User: The target is the Large polyvalent protein associated domain-containing protein from Flavobacterium, possibly just one domain of it.

Target sequence: MAYITTEAVKEMRNQLKQLYPLKQGWKFSVTREHYSSVRCCILQAPIELRQDANKEYESVNHFWLESHYKDFPAIQEVLKKVAGVLNQDNYNNSDLMTDYHDVGHYITLKVGDWDKPFTIKA

Starting minibinder: SREFRERLRDIYEAVAYYEGKYDADEYRNFMGNVYFHFSGLLKRFGVEDPELSRLLRMALEISFLESDAEVYRRYRELVREFRRYLEEN

Computed backbone of the complex, before any changes:
Amino acid sequence: MAYITTEAVKEMRNQLKQLYPLKQGWKFSVTREHYSSVRCCILQAPIELRQDANKEYESVNHFWLESHYKDFPAIQEVLKKVAGVLNQDNYNNSDLMTDYHDVGHYITLKVGDWDKPFTIKA
Amino acid sequence: SREFRERLRDIYEAVAYYEGKYDADEYRNFMGNVYFHFSGLLKRFGVEDPELSRLLRMALEISFLESDAEVYRRYRELVREFRRYLEEN
């Protein structure tokens, strides 16, 4: 059954803050959306994370991350780490590709959001 | 089984909840999530149902459709057909 607790979401938020601290220019919104989903928006970073800087936000398809970001390795590395945190308890395994077989919750990953544009702070 | 049907209905409830709430890229991402969850459910319970396989394939196809308009249209179709399946089975 797809289900995620408020406690699990809070732990994901804390882990992201440890990997990518506010003091280094990182801001996240990590929320529980419908009892089965976590929504993560990267609101601020010290580097560009959008493939098109003219957009206020971009959705990240973590299912196709390597294909979609093949030409953006620095961005891909960040997004894989973020997706890894969101996905770490989904099937209790160490490989993002293998845990999509039996996921316990849904993941939405974005850079910015329609009402919270992505910003860079070096 | 009863457990399988409950888990299948949970997937449908999630899919139906997001109808009208995402943009096309969000739907593409969500459909990738649904594909893995749905395929895992079918495999875990050993279910081989052509209609469920078709619904699963629809989810995968939406996850990589290039046309935003087609993403929106196919998503609505998926919700409708998934609901119909549950009502008839």
């Amino acid at each position: 059954m797809a289900y995620i607790t408020t406690e699990a979401v809070k732990e994901m938020r804390n882990q992201l803050k440890q990997l990518y601290p506010l003091k280094q220019g990182w801001k996240f919104s990590v929320t529980r959306e419908h009892y089965s989903s976590v929504r993560c928006c990267i609101l601020q970073a010290p580097i560009e994370l959008r493939q098109d800087a003219n957009k206020e936000y971009e959705s990240v398809n973590h299912f196709w991350l390597e294909s979609h970001y093949k030409d953006f390795p620095a961005i891909q590395e960040v997004l894989k780490k973020v997706a890894g945190v969101l996905n770490q308890d989904n099937y209790n395994n160490s490989d993002l590709m293998t845990d999509y077989h039996d996921v316990g919750h849904y993941i939405t990953l974005k850079v910015g959001d329609w009402d919270k544009p992505f910003t860079i702070k070096a | 089984s009863r457990e399988f049907r409950e888990r299948l209905r949970d997937i449908y409830e999630a899919v139906a909840y997001y109808e009208g709430k995402y943009d096309a890229d969000e739907y593409r991402n969500f459909m990738g999530n649904v594909y893995f969850h749905f395929s895992g459910l079918l495999k875990r319970f050993g279910v081989e149902d052509p209609e469920l396989s078709r619904l699963l394939r629809m989810a995968l196809e939406i996850s990589f459709l290039e046309s935003d308009a087609e993403v929106y249209r196919r998503y609505r179709e998926l919700v409708r057909e998934f609901r119909r399946y549950l009502e008839e089975n």

Model: The structures here are predicted, and each verdict on binding is computed from their interfaces rather than measured.

User: The first step is N33S, in the binder's second helix. N33 packs against target Y106 and hydrogen-bonds to the backbone of target I107. What happens?

Model: The replacement is predicted to be neutral, so N33 stays. Serine gives up the hydrogen bond but packs against target F63 and Y106. Binder D23 gains a salt bridge to target K110, while binder A14 leaves Y106. The asparagine's hydrogen bond seems dispensable.

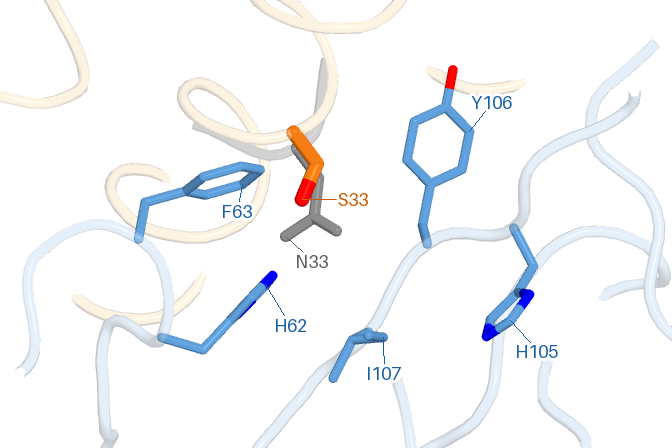
N33S beside target H62, F63, Y106 and I107, with the old side chain gray, the new one orange and the target's residues blue. Throughout, dashed lines are the polar contacts of just the one model drawn; a bond that most other predictions lack is treated as absent in the text.

User: What about Y17F? In the binder's first helix, Y17 rests against H34 on a target loop.

Model: This too is neutral in the prediction, and Y17 is retained. Phenylalanine rests on the same histidine, which suggests that the tyrosine hydroxyl adds little.

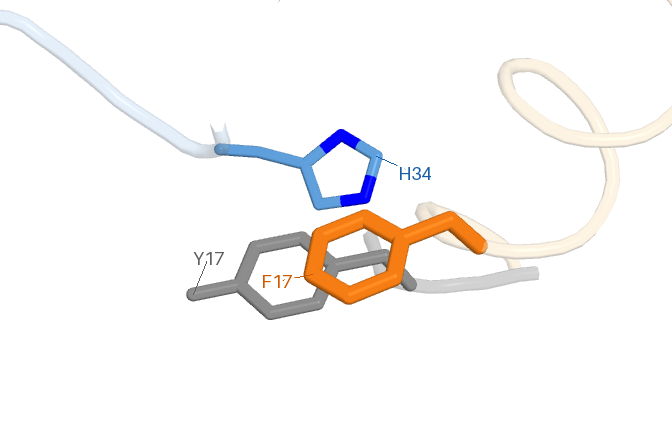
Y17F next to target H34.

User: V34, in the binder's second helix, only grazes target Y106. How does V34Y fare?

Model: It comes out behind in the prediction and is dropped. The variant cannot be placed on the target with confidence, so there are no new contacts to trust. A bulky ring may not fit where valine sits.

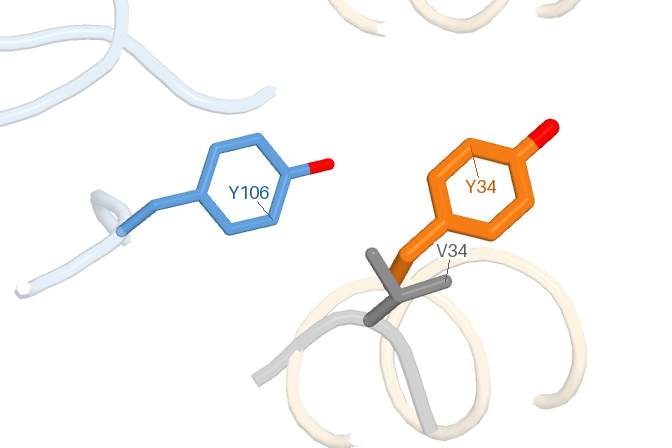
V34Y near target Y106.

User: And N33I, replacing the binder asparagine that contacts target Y106 and the I107 backbone?

Model: That is predicted to be deleterious, and N33 remains. No reliable binding arrangement emerges. Serine loses the backbone hydrogen bond without penalty, so the likelier problem is isoleucine's branched bulk so close to the target strand.

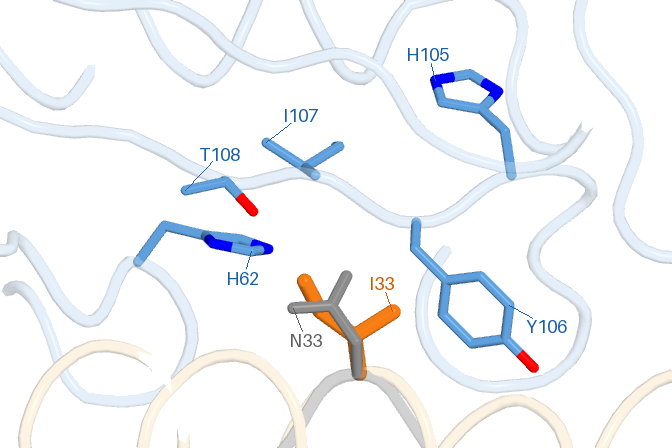
N33I laid onto the earlier design's pose, with target H62, H105, Y106, I107 and T108.

User: A14 in the binder's first helix packs against target Y106. What does A14P do?

Model: The predicted effect is neutral, and alanine is kept. Proline touches target H34 and S36 as well as Y106, and binder E13 forms hydrogen bonds to target H34 and Y35. Proline tends to strain a helix, which may cancel the value of these contacts.

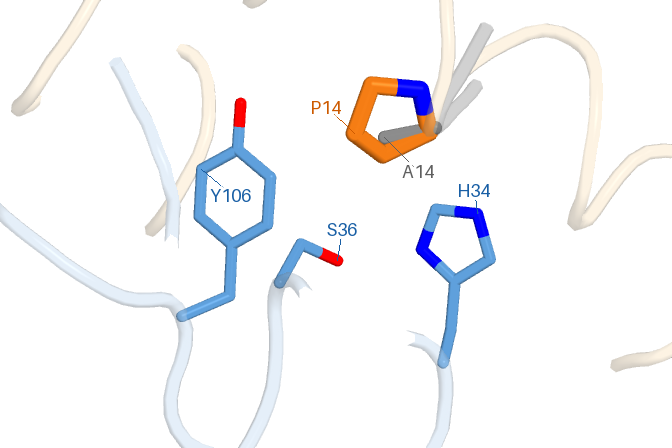
A14P with target H34, S36 and Y106.

User: N33G removes the binder side chain altogether at the position facing target Y106 and the I107 backbone. What is the result?

Model: It is predicted to be beneficial, and the variant becomes the best design so far. Glycine makes only glancing contact with target F63 and Y106, so new contacts do not account for the gain. With serine neutral and isoleucine behind, the position appears short of space, and glycine may let the helix settle more comfortably against the target.

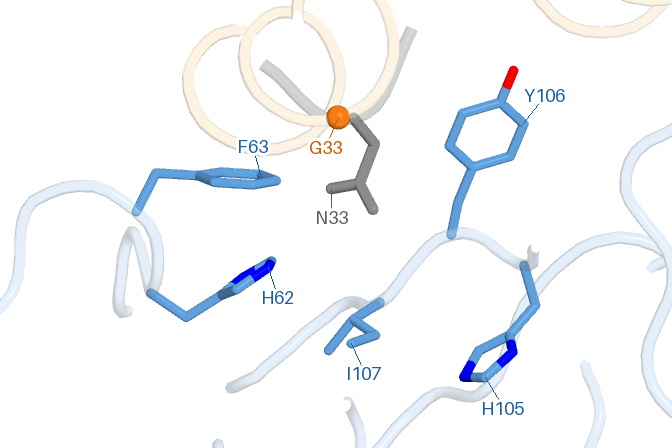
N33G among target H62, F63, H105, Y106 and I107.

User: With G33 in place, the next step is S63L in the binder's third helix, where S63 just brushes target N61. How does it compare?

Model: It comes out behind the best design so far in the prediction, so S63 stays. Leucine only skims target N61 and W64, and binder E26 picks up packing against target T108. The contacts offer no clear reason for the loss.

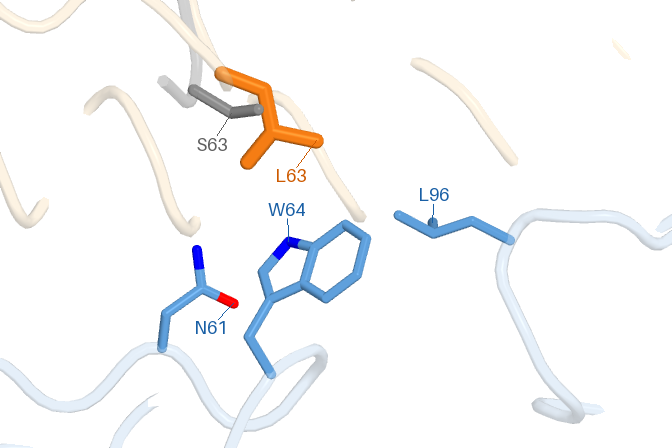
S63L near target N61, W64 and L96.

User: E26, in the binder's second helix, forms salt bridges with target R39 and K110 and lies near the similarly charged target D113. What about E26D?

Model: The replacement is predicted to be strongly deleterious and is discarded. Aspartate keeps the salt bridges and adds a hydrogen bond to target S59, and binder D23 bonds to target Y57. However, binder N29 loses its hydrogen bond to the target's I107 backbone and gains one to the V60 backbone. The shorter acid may reach its partners only by pulling the helix out of position.

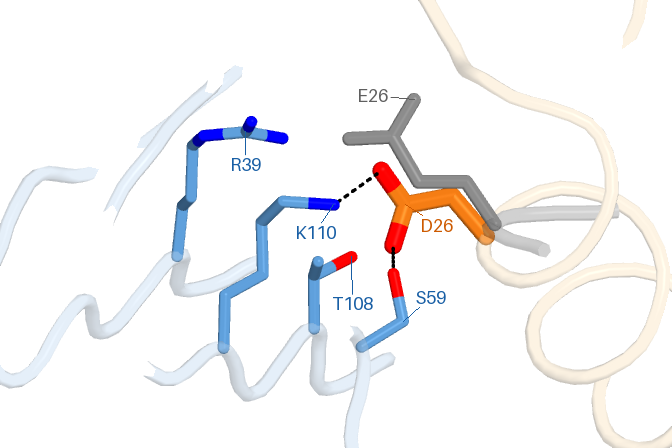
E26D with target R39, S59, T108 and K110.

User: D23 sits in the binder loop between the first two helices, in faint contact with target Y57, S59 and K110. How does D23E do?

Model: It comes out ahead in the prediction and joins G33 in the best design so far. Glutamate both packs against target Y57 and hydrogen-bonds to it, probably thanks to its extra methylene. Other contacts shift too: binder R7 meets target M1, binder E13 bonds to target Y35, and binder Y18 takes over from Y22 in bonding to target E33. Some of the gain may come from that rearrangement.

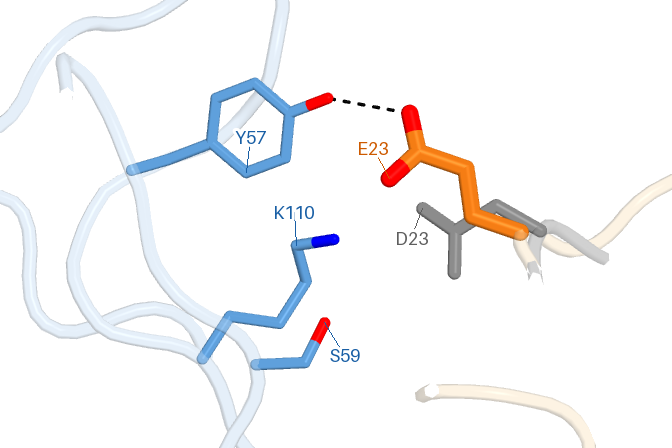
D23E with target Y57, S59 and K110.

User: G32, in the binder's second helix, lies at the edge of contact with target F63. What does G32R bring?

Model: The prediction has it as deleterious, so glycine stays. Arginine packs against F63, as does binder N29. But binder A14 and Y18 lose their packing on target Y106 and E33, respectively, and the backbone of binder F36 loses its hydrogen bond to target N92. Accommodating the long side chain may disturb the fit elsewhere.

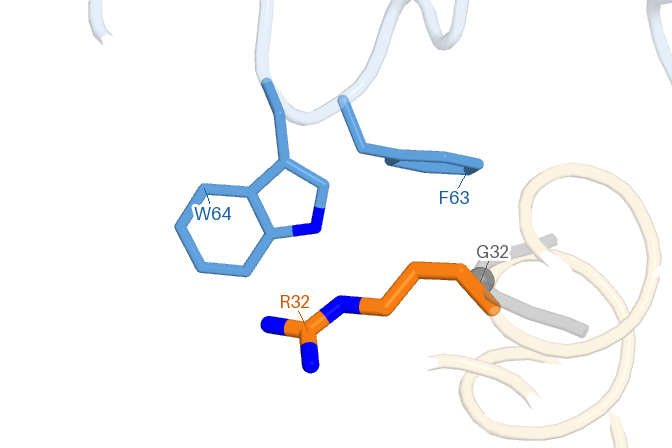
G32R beside target F63 and W64.

User: What about R28L on the same binder helix? R28 makes only slight contact with target N61.

Model: This variant comes out behind in the prediction and is set aside. Leucine finds no consistent partner on the target. Binder E26 is again close to target D113, and the backbone bond from binder F36 to target N92 disappears. Removing a positive charge near these acids could be unfavorable, though that is tentative.

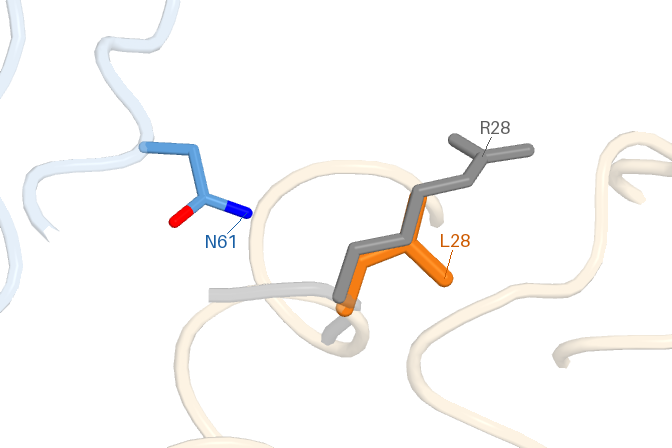
R28L near target N61.

User: Further along that helix, binder F36 now packs against target Y91 and N92, with its backbone hydrogen-bonded to N92. What happens with F36L?

Model: F36L is predicted to be beneficial, and it is carried forward with E23 and G33. Leucine packs against target F63 instead. Binder H37 moves from target G104 and H105 to pack on A2 and hydrogen-bond to Y106, while binder Y22 regains a bond to target E33 as Y18 gives one up. The smaller hydrophobic side chain may suit the surface of F63 and let its neighbor sit better.

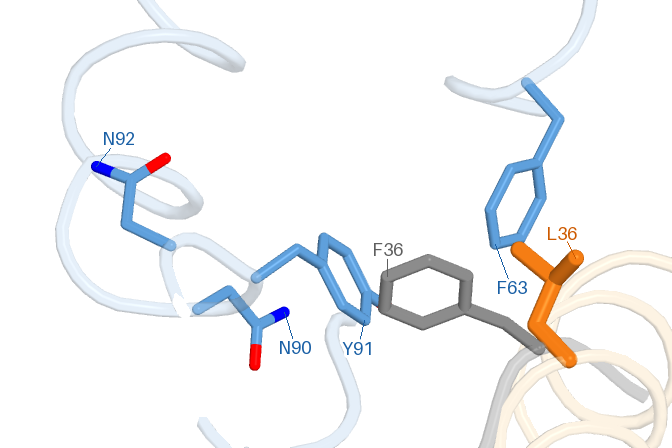
F36L with target F63, N90, Y91 and N92.

User: Y18, in the binder's first helix, packs on target E33 and hydrogen-bonds to that residue's backbone and to target S37. How does Y18R fare?

Model: It is predicted to be neutral, leaving Y18 in place. Arginine hydrogen-bonds to target S36 and S37, and binder Y22 now packs against E33. Another long side chain able to donate hydrogen bonds can apparently do this job.

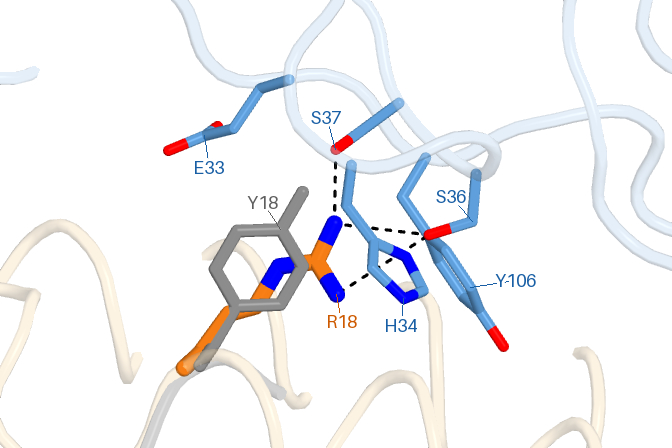
Y18R with target E33, H34, S36, S37 and Y106.

User: And Y18N, replacing the same binder tyrosine and its contacts with target E33 and S37?

Model: That comes out far behind in the prediction and is rejected. Asparagine holds no lasting contact with the target. It can form hydrogen bonds, but it is probably too short to span the gap that tyrosine and arginine both cross.

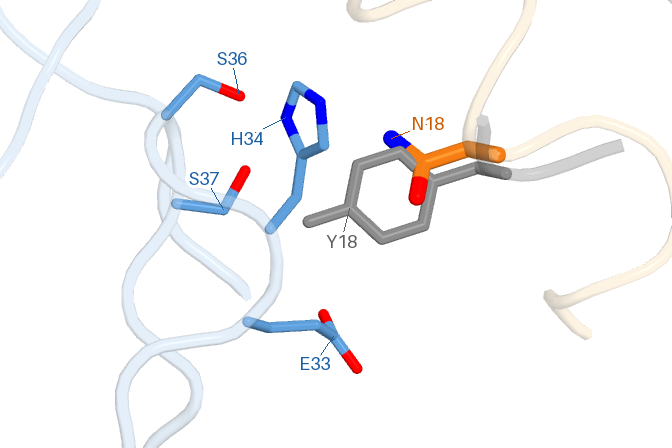
Y18N with target E33, H34, S36 and S37.

User: H37, in the binder's second helix, packs against target M1, A2 and Y106 and hydrogen-bonds to Y106. What does H37R do?

Model: The predicted outcome is neutral, and histidine is kept. Arginine lies along target A2, G104, H105 and Y106 and bonds to the backbone of target V103 and H105. This looks like an even trade between ways of combining packing with hydrogen bonding.

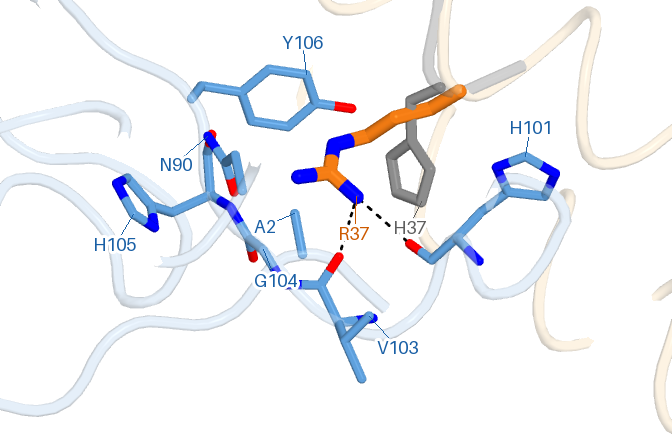
H37R with target A2, V103, G104, H105 and Y106.

User: Binder F30, also in the second helix, packs against target Y106. What about F30L?

Model: It is predicted to be strongly deleterious, so F30 stays. Leucine still touches Y106, but binder H37 stops packing there. Binder N29 loses its hydrogen bonds to target H62 and the I107 backbone, bonding to the target's V60 backbone instead. The broad aromatic ring probably holds the helix where N29 can reach its partners, and the slip resembles the one seen with E26D.

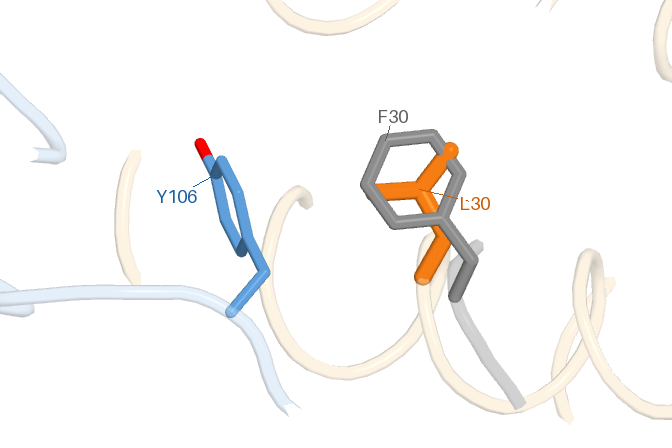
F30L against target Y106.

User: What is the effect of E26N, at the binder glutamate that pairs with target R39 and K110 near D113?

Model: The variant comes out far behind in the prediction, and E26 is retained. The predicted complex is too uncertain for its contacts to be read. Asparagine lacks both the charge and the length of glutamate. Since aspartate keeps the salt bridges yet also does badly, both properties probably matter.

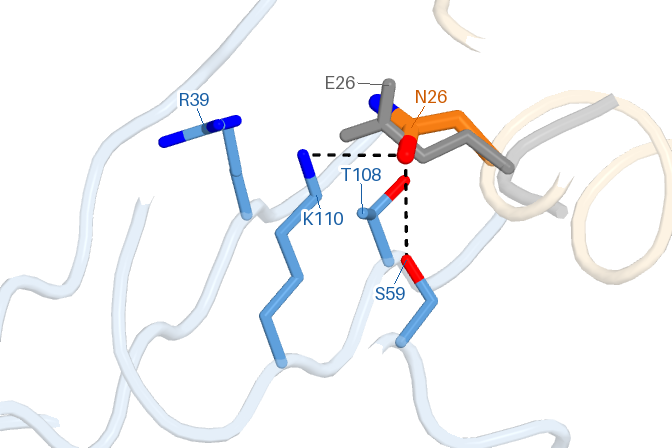
E26N with target R39, S59, T108 and K110.

User: How about Y17N, where the binder's tyrosine lies against target H34?

Model: It is predicted to be strongly deleterious, and tyrosine stays. Here too the binder has no dependable placement on the target. Phenylalanine serves as well as tyrosine, so the ring's packing against H34 is likely what asparagine cannot supply.

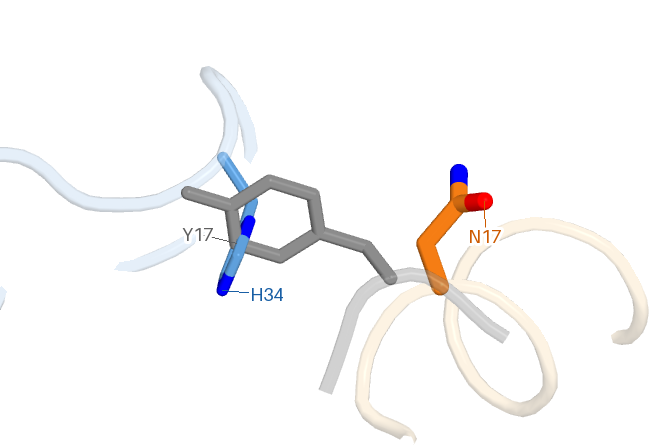
Y17N next to target H34.

User: Which design is best overall, and what does this target want from a binder?

Model: The best carries D23E, N33G and F36L. It comes out far ahead of the starting design in the prediction, with a confidently modelled interface.

Final sequence: SREFRERLRDIYEAVAYYEGKYEADEYRNFMGGVYLHFSGLLKRFGVEDPELSRLLRMALEISFLESDAEVYRRYRELVREFRRYLEEN

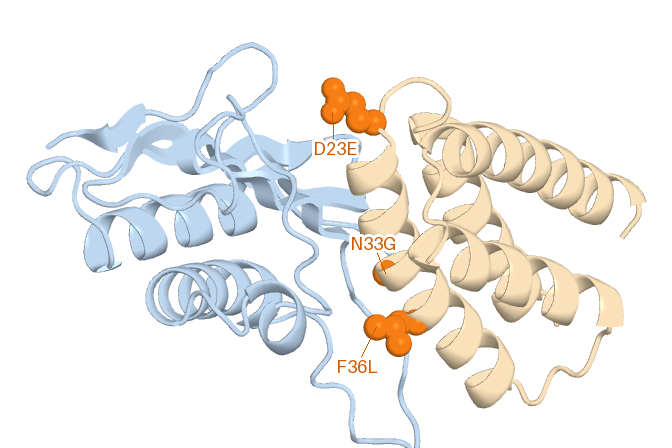
The whole final complex, with the target pale blue, the binder pale orange and the side chains that differ from the start shown as orange spheres.

The predictions favor a binder whose second helix lies close against the target around Y106. That helix does best with aromatic F30 on target Y106 and with E26, long and negatively charged, reaching target R39 and K110. Binder N29 is never replaced, but its hydrogen bond to the target's I107 backbone is lost in both E26D and F30L, so it seems worth preserving. Among the residues tried, the predictions prefer glycine at binder position 33 and leucine at 36, against target F63. Position 37 accepts histidine or arginine.

On the binder's first helix, they favor an aromatic ring at 17 for target H34, and a long hydrogen-bonding side chain at 18, tyrosine or arginine, for target S37. In the following loop, glutamate at 23 is preferred for reaching target Y57.

They disfavor shorter side chains at binder positions 17, 18, 26 and 30, even when the charge or hydrophobic character is preserved. They also disfavor added bulk at 32, 33 and 34, and leucine at the peripheral positions 28 and 63.